Biochemist: What are the two sequences?

Structural biologist: The target is a TfoX/Sxy family protein from Luteimonas, possibly a single domain of it: MRTNDNEFLRFVFEQLSALPDLSAADFFGGTGIKAGTAMFAMIMDGTLYFATDEASRQEYVAFGSRRFSYRTKSRLVETKFFEVPAEVLDDRERLAEFAKCAIAVVQATSHARTRGRRKQEG

The starting binder is a nanobody, numbered sequentially along its chain: QVKLEESGGGLVQAGGSLRLSCAASERTSSILVMAWFRQAPGAEREFVAVISLEIGMTYYADSVKGRFTISRDNAKVTVYLQMNNLKREDTAVYFCAVNEGGFSRRSINAKWYWGQGTQVTVSS

This is the structural model for those sequences.
Amino acid sequence: MRTNDNEFLRFVFEQLSALPDLSAADFFGGTGIKAGTAMFAMIMDGTLYFATDEASRQEYVAFGSRRFSYRTKSRLVETKFFEVPAEVLDDRERLAEFAKCAIAVVQATSHARTRGRRKQEG
Amino acid sequence: QVKLEESGGGLVQAGGSLRLSCAASERTSSILVMAWFRQAPGAEREFVAVISLEIGMTYYADSVKGRFTISRDNAKVTVYLQMNNLKREDTAVYFCAVNEGGFSRRSINAKWYWGQGTQVTVSS
């Protein structure tokens, strides 16, 4: 019953077992991972990515993590999702810390969207 | 409950263009994807295009590739469908739809929340 697609997802969920209310669903050819309603992570082409903001991204860059990007016809689209470093993925405690930060990032972004645009009104 | 407001439909000559818009209510922070479907008279509702709100990734039905473009407003839960080079077979009611659970071609019948629809009619 085991498949290559499911093995990595199972491993990731085991590594994140301390976090509550995790779920996964198919997401544009990969897997989106949610905490409650917030998608903070995704698996694309066998690689785990977490959402980042400007502050948290610096640590990923320091590890040498790459941004998830994809091409449309003539342009490269870059996302806020960065590869989880292998050293972090293998360390359950550090992975949970990175995940909690990613959850906070997407929750903060969600609140900003629902409150509207305050800075540009004059 | 998510509420969707579509606009931009109408009558257009073959070869022409239209741009549809759909805005979701402000209580939709859990929405992962937005899509357009269409239904011609006497036909089943069919998928047209979908976009991820988080990463901007898109998929299109083969019948509209190269002619239609789905896009989003980065600041809002709003999507657009730019329809170019319209043909008589594009005549349909176009429905905006949202999904909180994600998108897969295998689960295209996943639970969608639907708008009221906007009529697009392509003449001669």
């Amino acid at each position: 019953m085991r498949t290559n697609d499911n093995e990595f997802l199972r491993f990731v969920f085991e590594q994140l077992s301390a976090l509550p209310d995790l779920s996964a669903a198919d997401f544009f050819g990969g897997t989106g991972i949610k905490a409650g309603t917030a998608m903070f992570a995704m698996i694309m082409d066998g690689t785990l990515y977490f959402a980042t903001d400007e502050a948290s991204r610096q640590e990923y860059v320091a590890f040498g993590s790459r941004r998830f990007s994809y091409r449309t016809k003539s342009r490269l689209v870059e996302t806020k999702f960065f590869e989880v470093p292998a050293e972090v993925l293998d360390d359950r405690e550090r992975l949970a810390e990175f995940a909690k930060c990613a959850i906070a990032v997407v929750q903060a972004t969600s609140h900003a969207r629902t409150r509207g645009r305050r800075k540009q009104e004059g | 409950q998510v509420k969707l407001e579509e606009s931009g439909g109408g009558l257009v000559q073959a070869g022409g263009s239209l741009r549809l818009s759909c805005a979701a209510s402000e209580r939709t922070s859990s929405i992962l994807v937005m899509a357009w479907f269409r239904q011609a008279p006497g036909a089943e509702r069919e998928f047209v295009a979908v976009i991820s709100l988080e990463i901007g990734m898109t998929y299109y039905a083969d019948s509209v590739k190269g002619r239609f473009t789905i896009s989003r407003d980065n600041a809002k839960v709003t999507v657009y469908l730019q329809m170019n080079n319209l043909k008589r077979e594009d005549t349909a009611v176009y429905f905006c739809a949202v999904n909180e659970g994600g998108f897969s071609r295998r689960s295209i019948n996943a639970k969608w929340y639907w708008g009221q629809g906007t009529q697009v009619t392509v003449s001669s």

Biochemist: And the site?

Structural biologist: It centres on the target's strand residues Asp26 and Phe27 and the adjoining loop residue Phe28, with Lys34, Phe68, Tyr70 and Phe81 nearby. All structures and binding outcomes here are computed, not measured. The starting design is our first baseline.

Biochemist: Does G56Y+F103G favour or disfavour binding?

Structural biologist: It is predicted to disfavour binding. In the baseline, CDR2's Gly56 makes a backbone hydrogen bond to target Tyr70, while CDR3's Phe103 packs against target Phe28 and pairs backbones with Asp26 and Phe28. The variant has no reliable pose. Added bulk or the lost ring could be responsible.

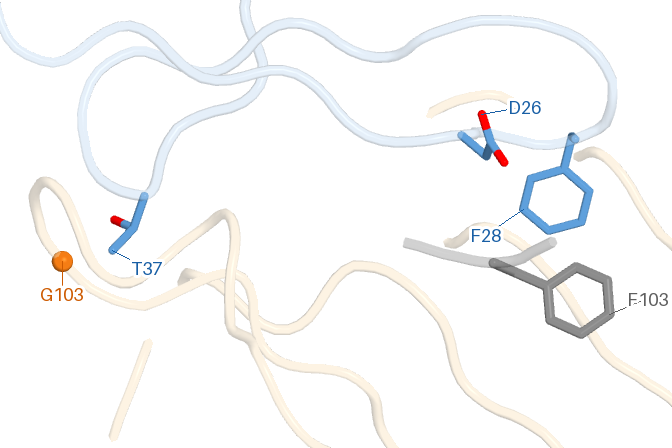
F103G near target Asp26, Phe28 and Thr37, laid onto the baseline pose, with the old side chain gray, the new one orange and target residues blue. These views use one predicted model apiece and draw its polar contacts as dashes; some don't hold up in repeat predictions, and the text doesn't count them.

Biochemist: What does I55R do to the interaction?

Structural biologist: It loosens it in the prediction. CDR2's Ile55 rests against target Phe27, Thr79 and Phe81, and its backbone bonds to Tyr70. With arginine, no convincing complex emerges, probably because this largely hydrophobic patch suits a long, charged side chain poorly.

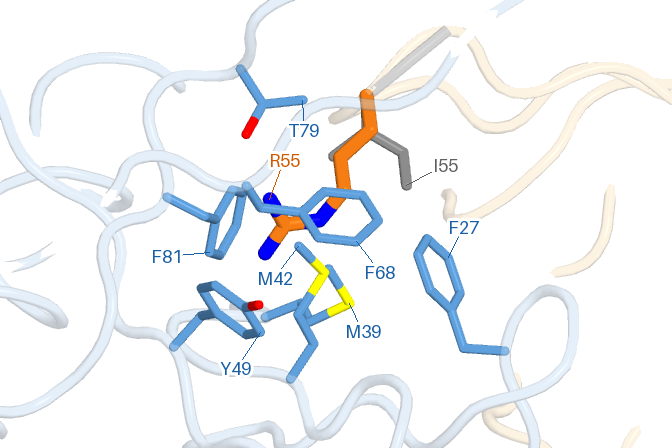
I55R laid onto the baseline pose, near target Phe27, Thr79 and Phe81.

Biochemist: Suppose we introduce E54K+F103L. Is binding predicted to drop?

Structural biologist: Yes, it is, and the pose becomes uncertain. CDR2's Glu54 forms salt bridges with target Lys80 and Arg113, which lysine might repel. But the binder's aromatic ring at 103 also goes, so neither edit can be singled out.

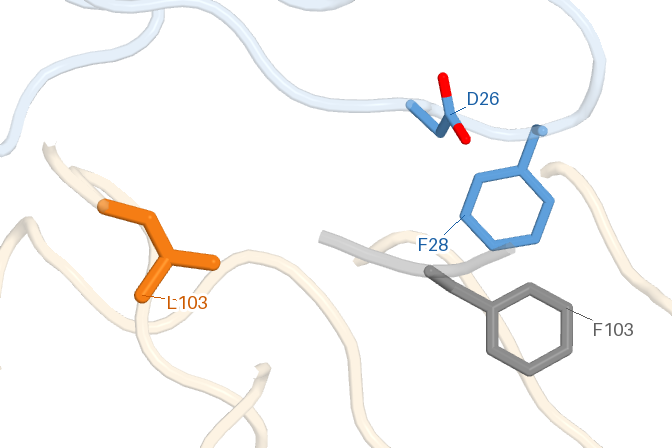
F103L laid onto the baseline pose, beside target Asp26 and Phe28.

Biochemist: True or false: V50I changes binding very little.

Structural biologist: False; predicted binding deteriorates. CDR2's Val50 leans on target Phe28, and the isoleucine variant cannot be placed confidently. There may be no room for the extra carbon.

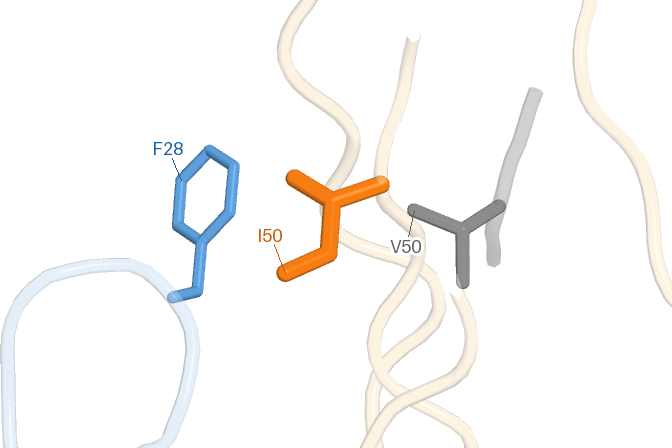
V50I beside target Phe28.

Biochemist: Does F103L alone help or hinder binding?

Structural biologist: It is expected to hinder it, leaving no dependable pose even with the binder's Glu54 intact. Leucine could in principle keep the backbone bonds to target Asp26 and Phe28, so I infer that a flat aromatic ring against Phe28 matters.

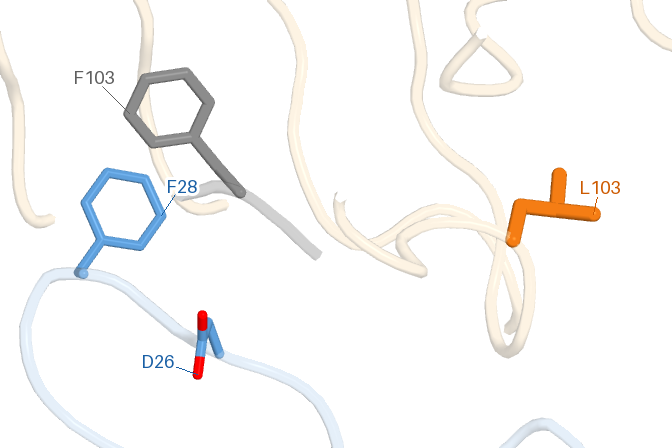
F103L on the baseline pose, with target Asp26 and Phe28.

Biochemist: How does M57L affect the interaction?

Structural biologist: The modelled interaction loosens. CDR2's Met57 lies among target Phe28, Phe68 and Tyr70, with a backbone bond to Tyr70. Leucine yields no trustworthy arrangement. Though also hydrophobic, it is branched and may fit between those rings less easily than flexible methionine.

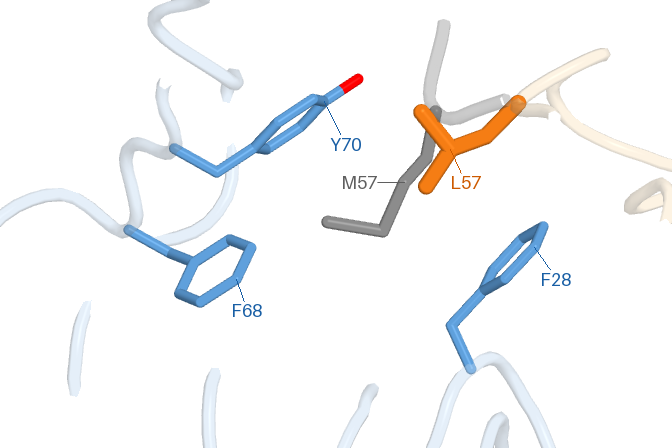
M57L with target Phe28, Phe68 and Tyr70.

Biochemist: With S52T, is binding predicted to fall?

Structural biologist: Yes, it is. CDR2's Ser52 tucks against target Phe27 and Phe28, and the threonine variant's position is unresolved. Threonine keeps the hydroxyl, so crowding by its added methyl is the likely cause.

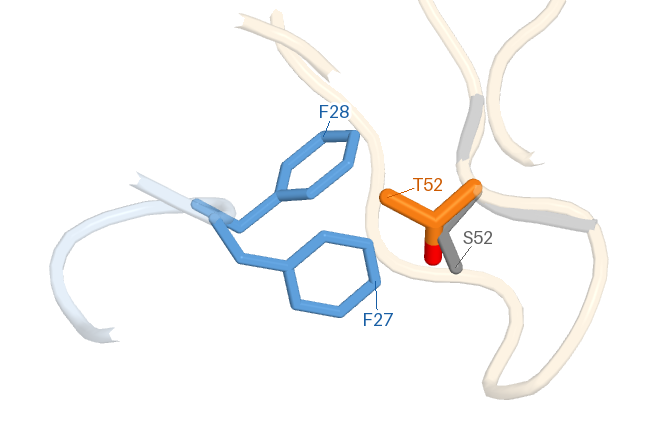
S52T laid onto the baseline pose, beside target Phe27 and Phe28.

Biochemist: True or false: L32S makes little difference.

Structural biologist: False; predicted binding improves, and this variant becomes the baseline. CDR1's Leu32 only grazes target Lys34 and Met39, and serine grazes just Lys34. Meanwhile, the binder's Glu54 gains packing against target Met39 and loses its salt bridge to Lys80. A smaller residue may let the loops settle, though the contacts don't clearly explain the gain.

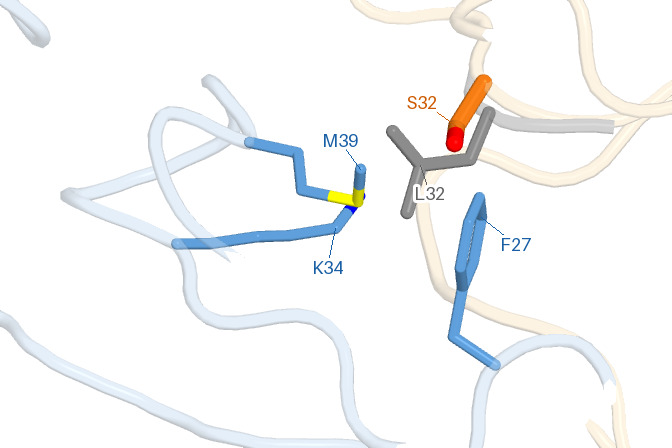
L32S near target Phe27, Lys34 and Met39.

Biochemist: Is S104N favourable or unfavourable for binding?

Structural biologist: It is strongly favourable in the prediction, and is carried forward. In the current baseline, CDR3's Ser104 rests on target Asp26 without the hydrogen bond it made at the start. Asparagine both packs and hydrogen-bonds there, plausibly because its amide reaches the acid better. The binder's Val77 also gains contact with target Arg113.

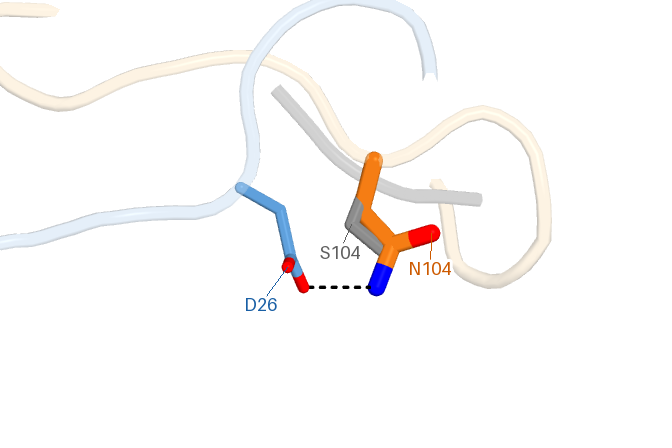
S104N beside target Asp26.

Biochemist: What does V33F+F103W do to the interaction?

Structural biologist: It is predicted to tighten it, so both edits join the baseline. CDR1's Val33 touches target Phe28, whereas phenylalanine reaches Phe27 too. The binder's Trp103 retains the Phe28 packing and both backbone pairings. Binder Ser32 gains a hydrogen bond to target Lys34, and binder Asn104 now meets target Phe28, while binder Val50 loses that contact. Larger rings may cover the target's aromatics better, but neither edit can be credited alone.

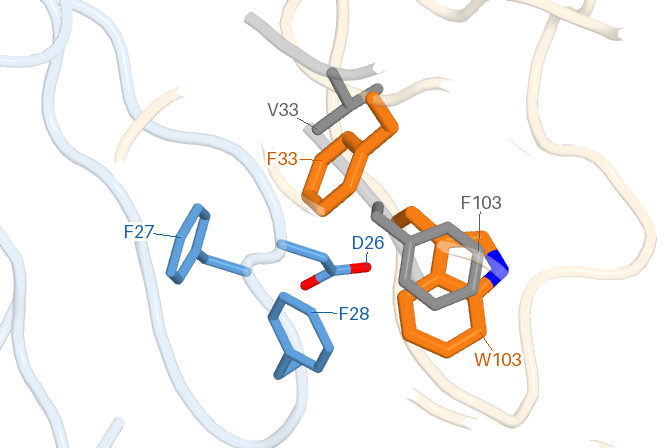
V33F+F103W with target Asp26, Phe27 and Phe28.

Biochemist: If N104K is introduced, is binding predicted to drop?

Structural biologist: Yes, sharply. The binder's Asn104 hydrogen-bonds to target Asp26 and packs against Asp26 and Phe28; with lysine, the complex cannot be modelled reliably. Despite its complementary charge, lysine is probably too long for a spot that accepts serine and prefers asparagine.

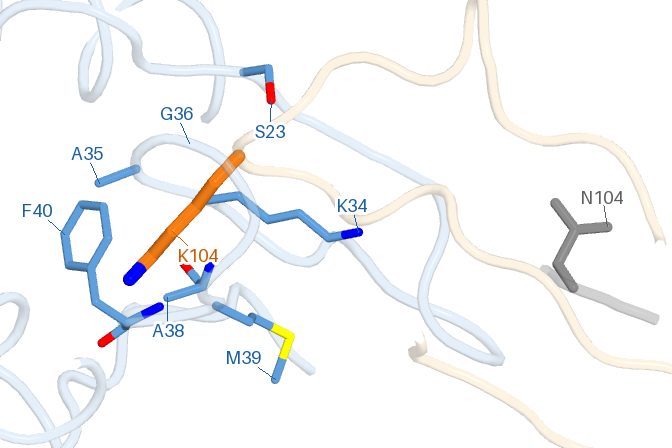
N104K laid onto the baseline pose, near target Lys34, Met39 and Phe40.

Biochemist: True or false: I108V leaves binding much as it is.

Structural biologist: True, according to the prediction. Neither isoleucine nor valine makes lasting target contact at this CDR3 position, so removing a carbon presumably matters little. The baseline keeps Ile108.

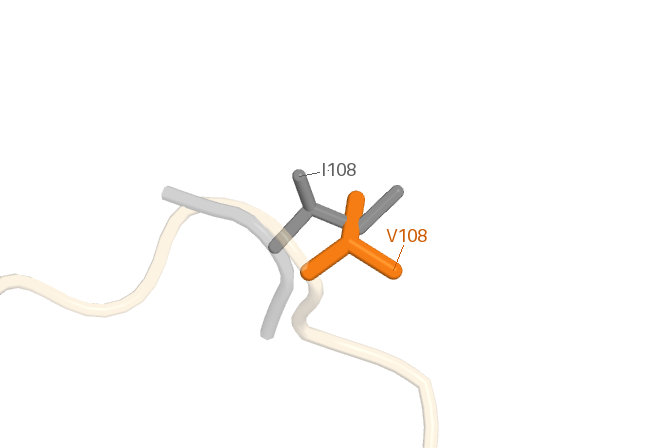
I108V, with no target residue close enough to be drawn.

Biochemist: Does S107Q favour or disfavour binding?

Structural biologist: It is predicted to do neither. CDR3's Ser107 has no stable contact with the target, and the longer glutamine merely brushes target Asp26, apparently too lightly to help. Serine stays.

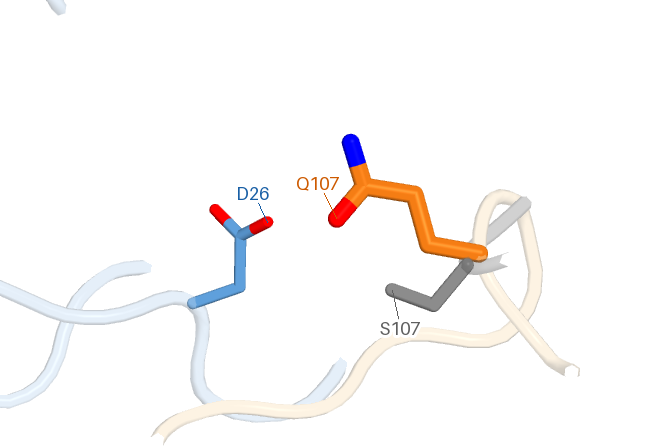
S107Q near target Asp26.

Biochemist: What does S52T do to the interaction on the current baseline?

Structural biologist: It loosens the predicted interaction greatly. The binder's Ser52 still nestles against target Phe27 and Phe28, and threonine again leaves the pose in doubt. The same direction in both backgrounds supports the idea that space here is tight.

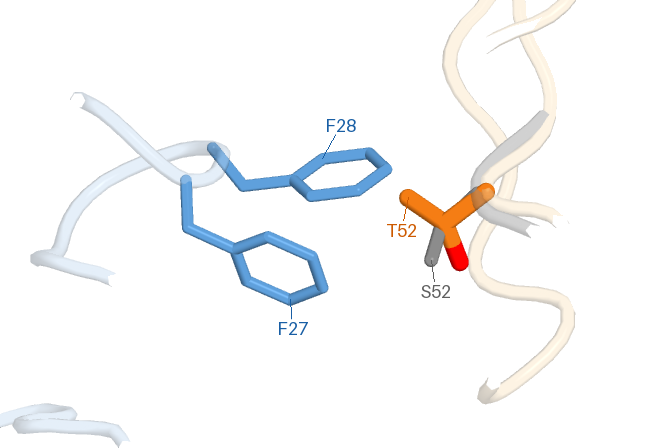
S52T laid onto the current baseline pose, with target Phe27 and Phe28.

Biochemist: Assume Y59R+G102S. Is binding predicted to decline?

Structural biologist: Yes, steeply, and no credible pose remains. CDR2's Tyr59 lightly touches target Phe28, and CDR3's Gly102 skims target Ala25 and Asp26. Such faint contacts don't explain the loss. Arginine may be unwelcome near the target's ring, or the loop may need glycine's flexibility; the pair cannot tell us which.

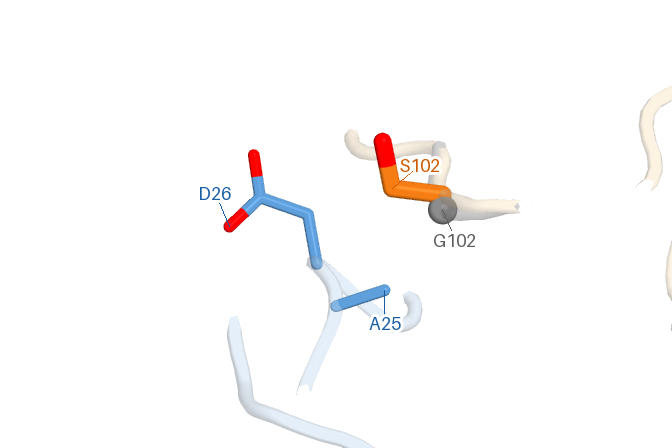
G102S near target Ala25 and Asp26.

Biochemist: Which design is best overall?

Structural biologist: The one carrying L32S+V33F+F103W+S104N, with a confidently modelled interface and far better predicted binding than the start: QVKLEESGGGLVQAGGSLRLSCAASERTSSISFMAWFRQAPGAEREFVAVISLEIGMTYYADSVKGRFTISRDNAKVTVYLQMNNLKREDTAVYFCAVNEGGWNRRSINAKWYWGQGTQVTVSS

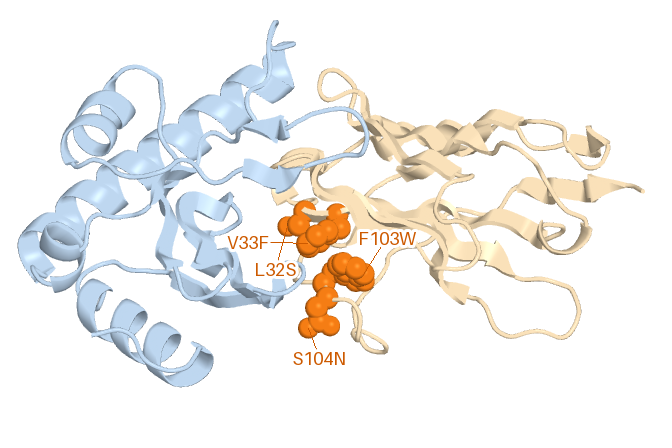
The whole final complex, with the target pale blue, the binder pale orange and the side chains that differ from the start as orange spheres.

Biochemist: So what does this target want from a binder?

Structural biologist: The predictions favour close coverage of target Phe27 and Phe28. On the binder, that means aromatic rings at 33 and 103, a small serine at 52, hydrophobic Ile55 and flexible Met57. Backbone hydrogen bonds accompany that packing, from binder residues 55 to 57 to target Tyr70, from binder Trp103 to target Asp26 and Phe28, and from binder Glu100 to target Lys34.

They also favour short polar side chains alongside: binder Asn104 for target Asp26, and binder Ser32 for target Lys34. Binder positions 107 and 108 seem indifferent to the edits tried.

The predictions argue against arginine at binder position 55, lysine at 104, leucine at 57 or 103, and even the small enlargements V50I and S52T. Binder Gly56, Tyr59 and Gly102 are safest left alone, though each is tested only in a paired edit.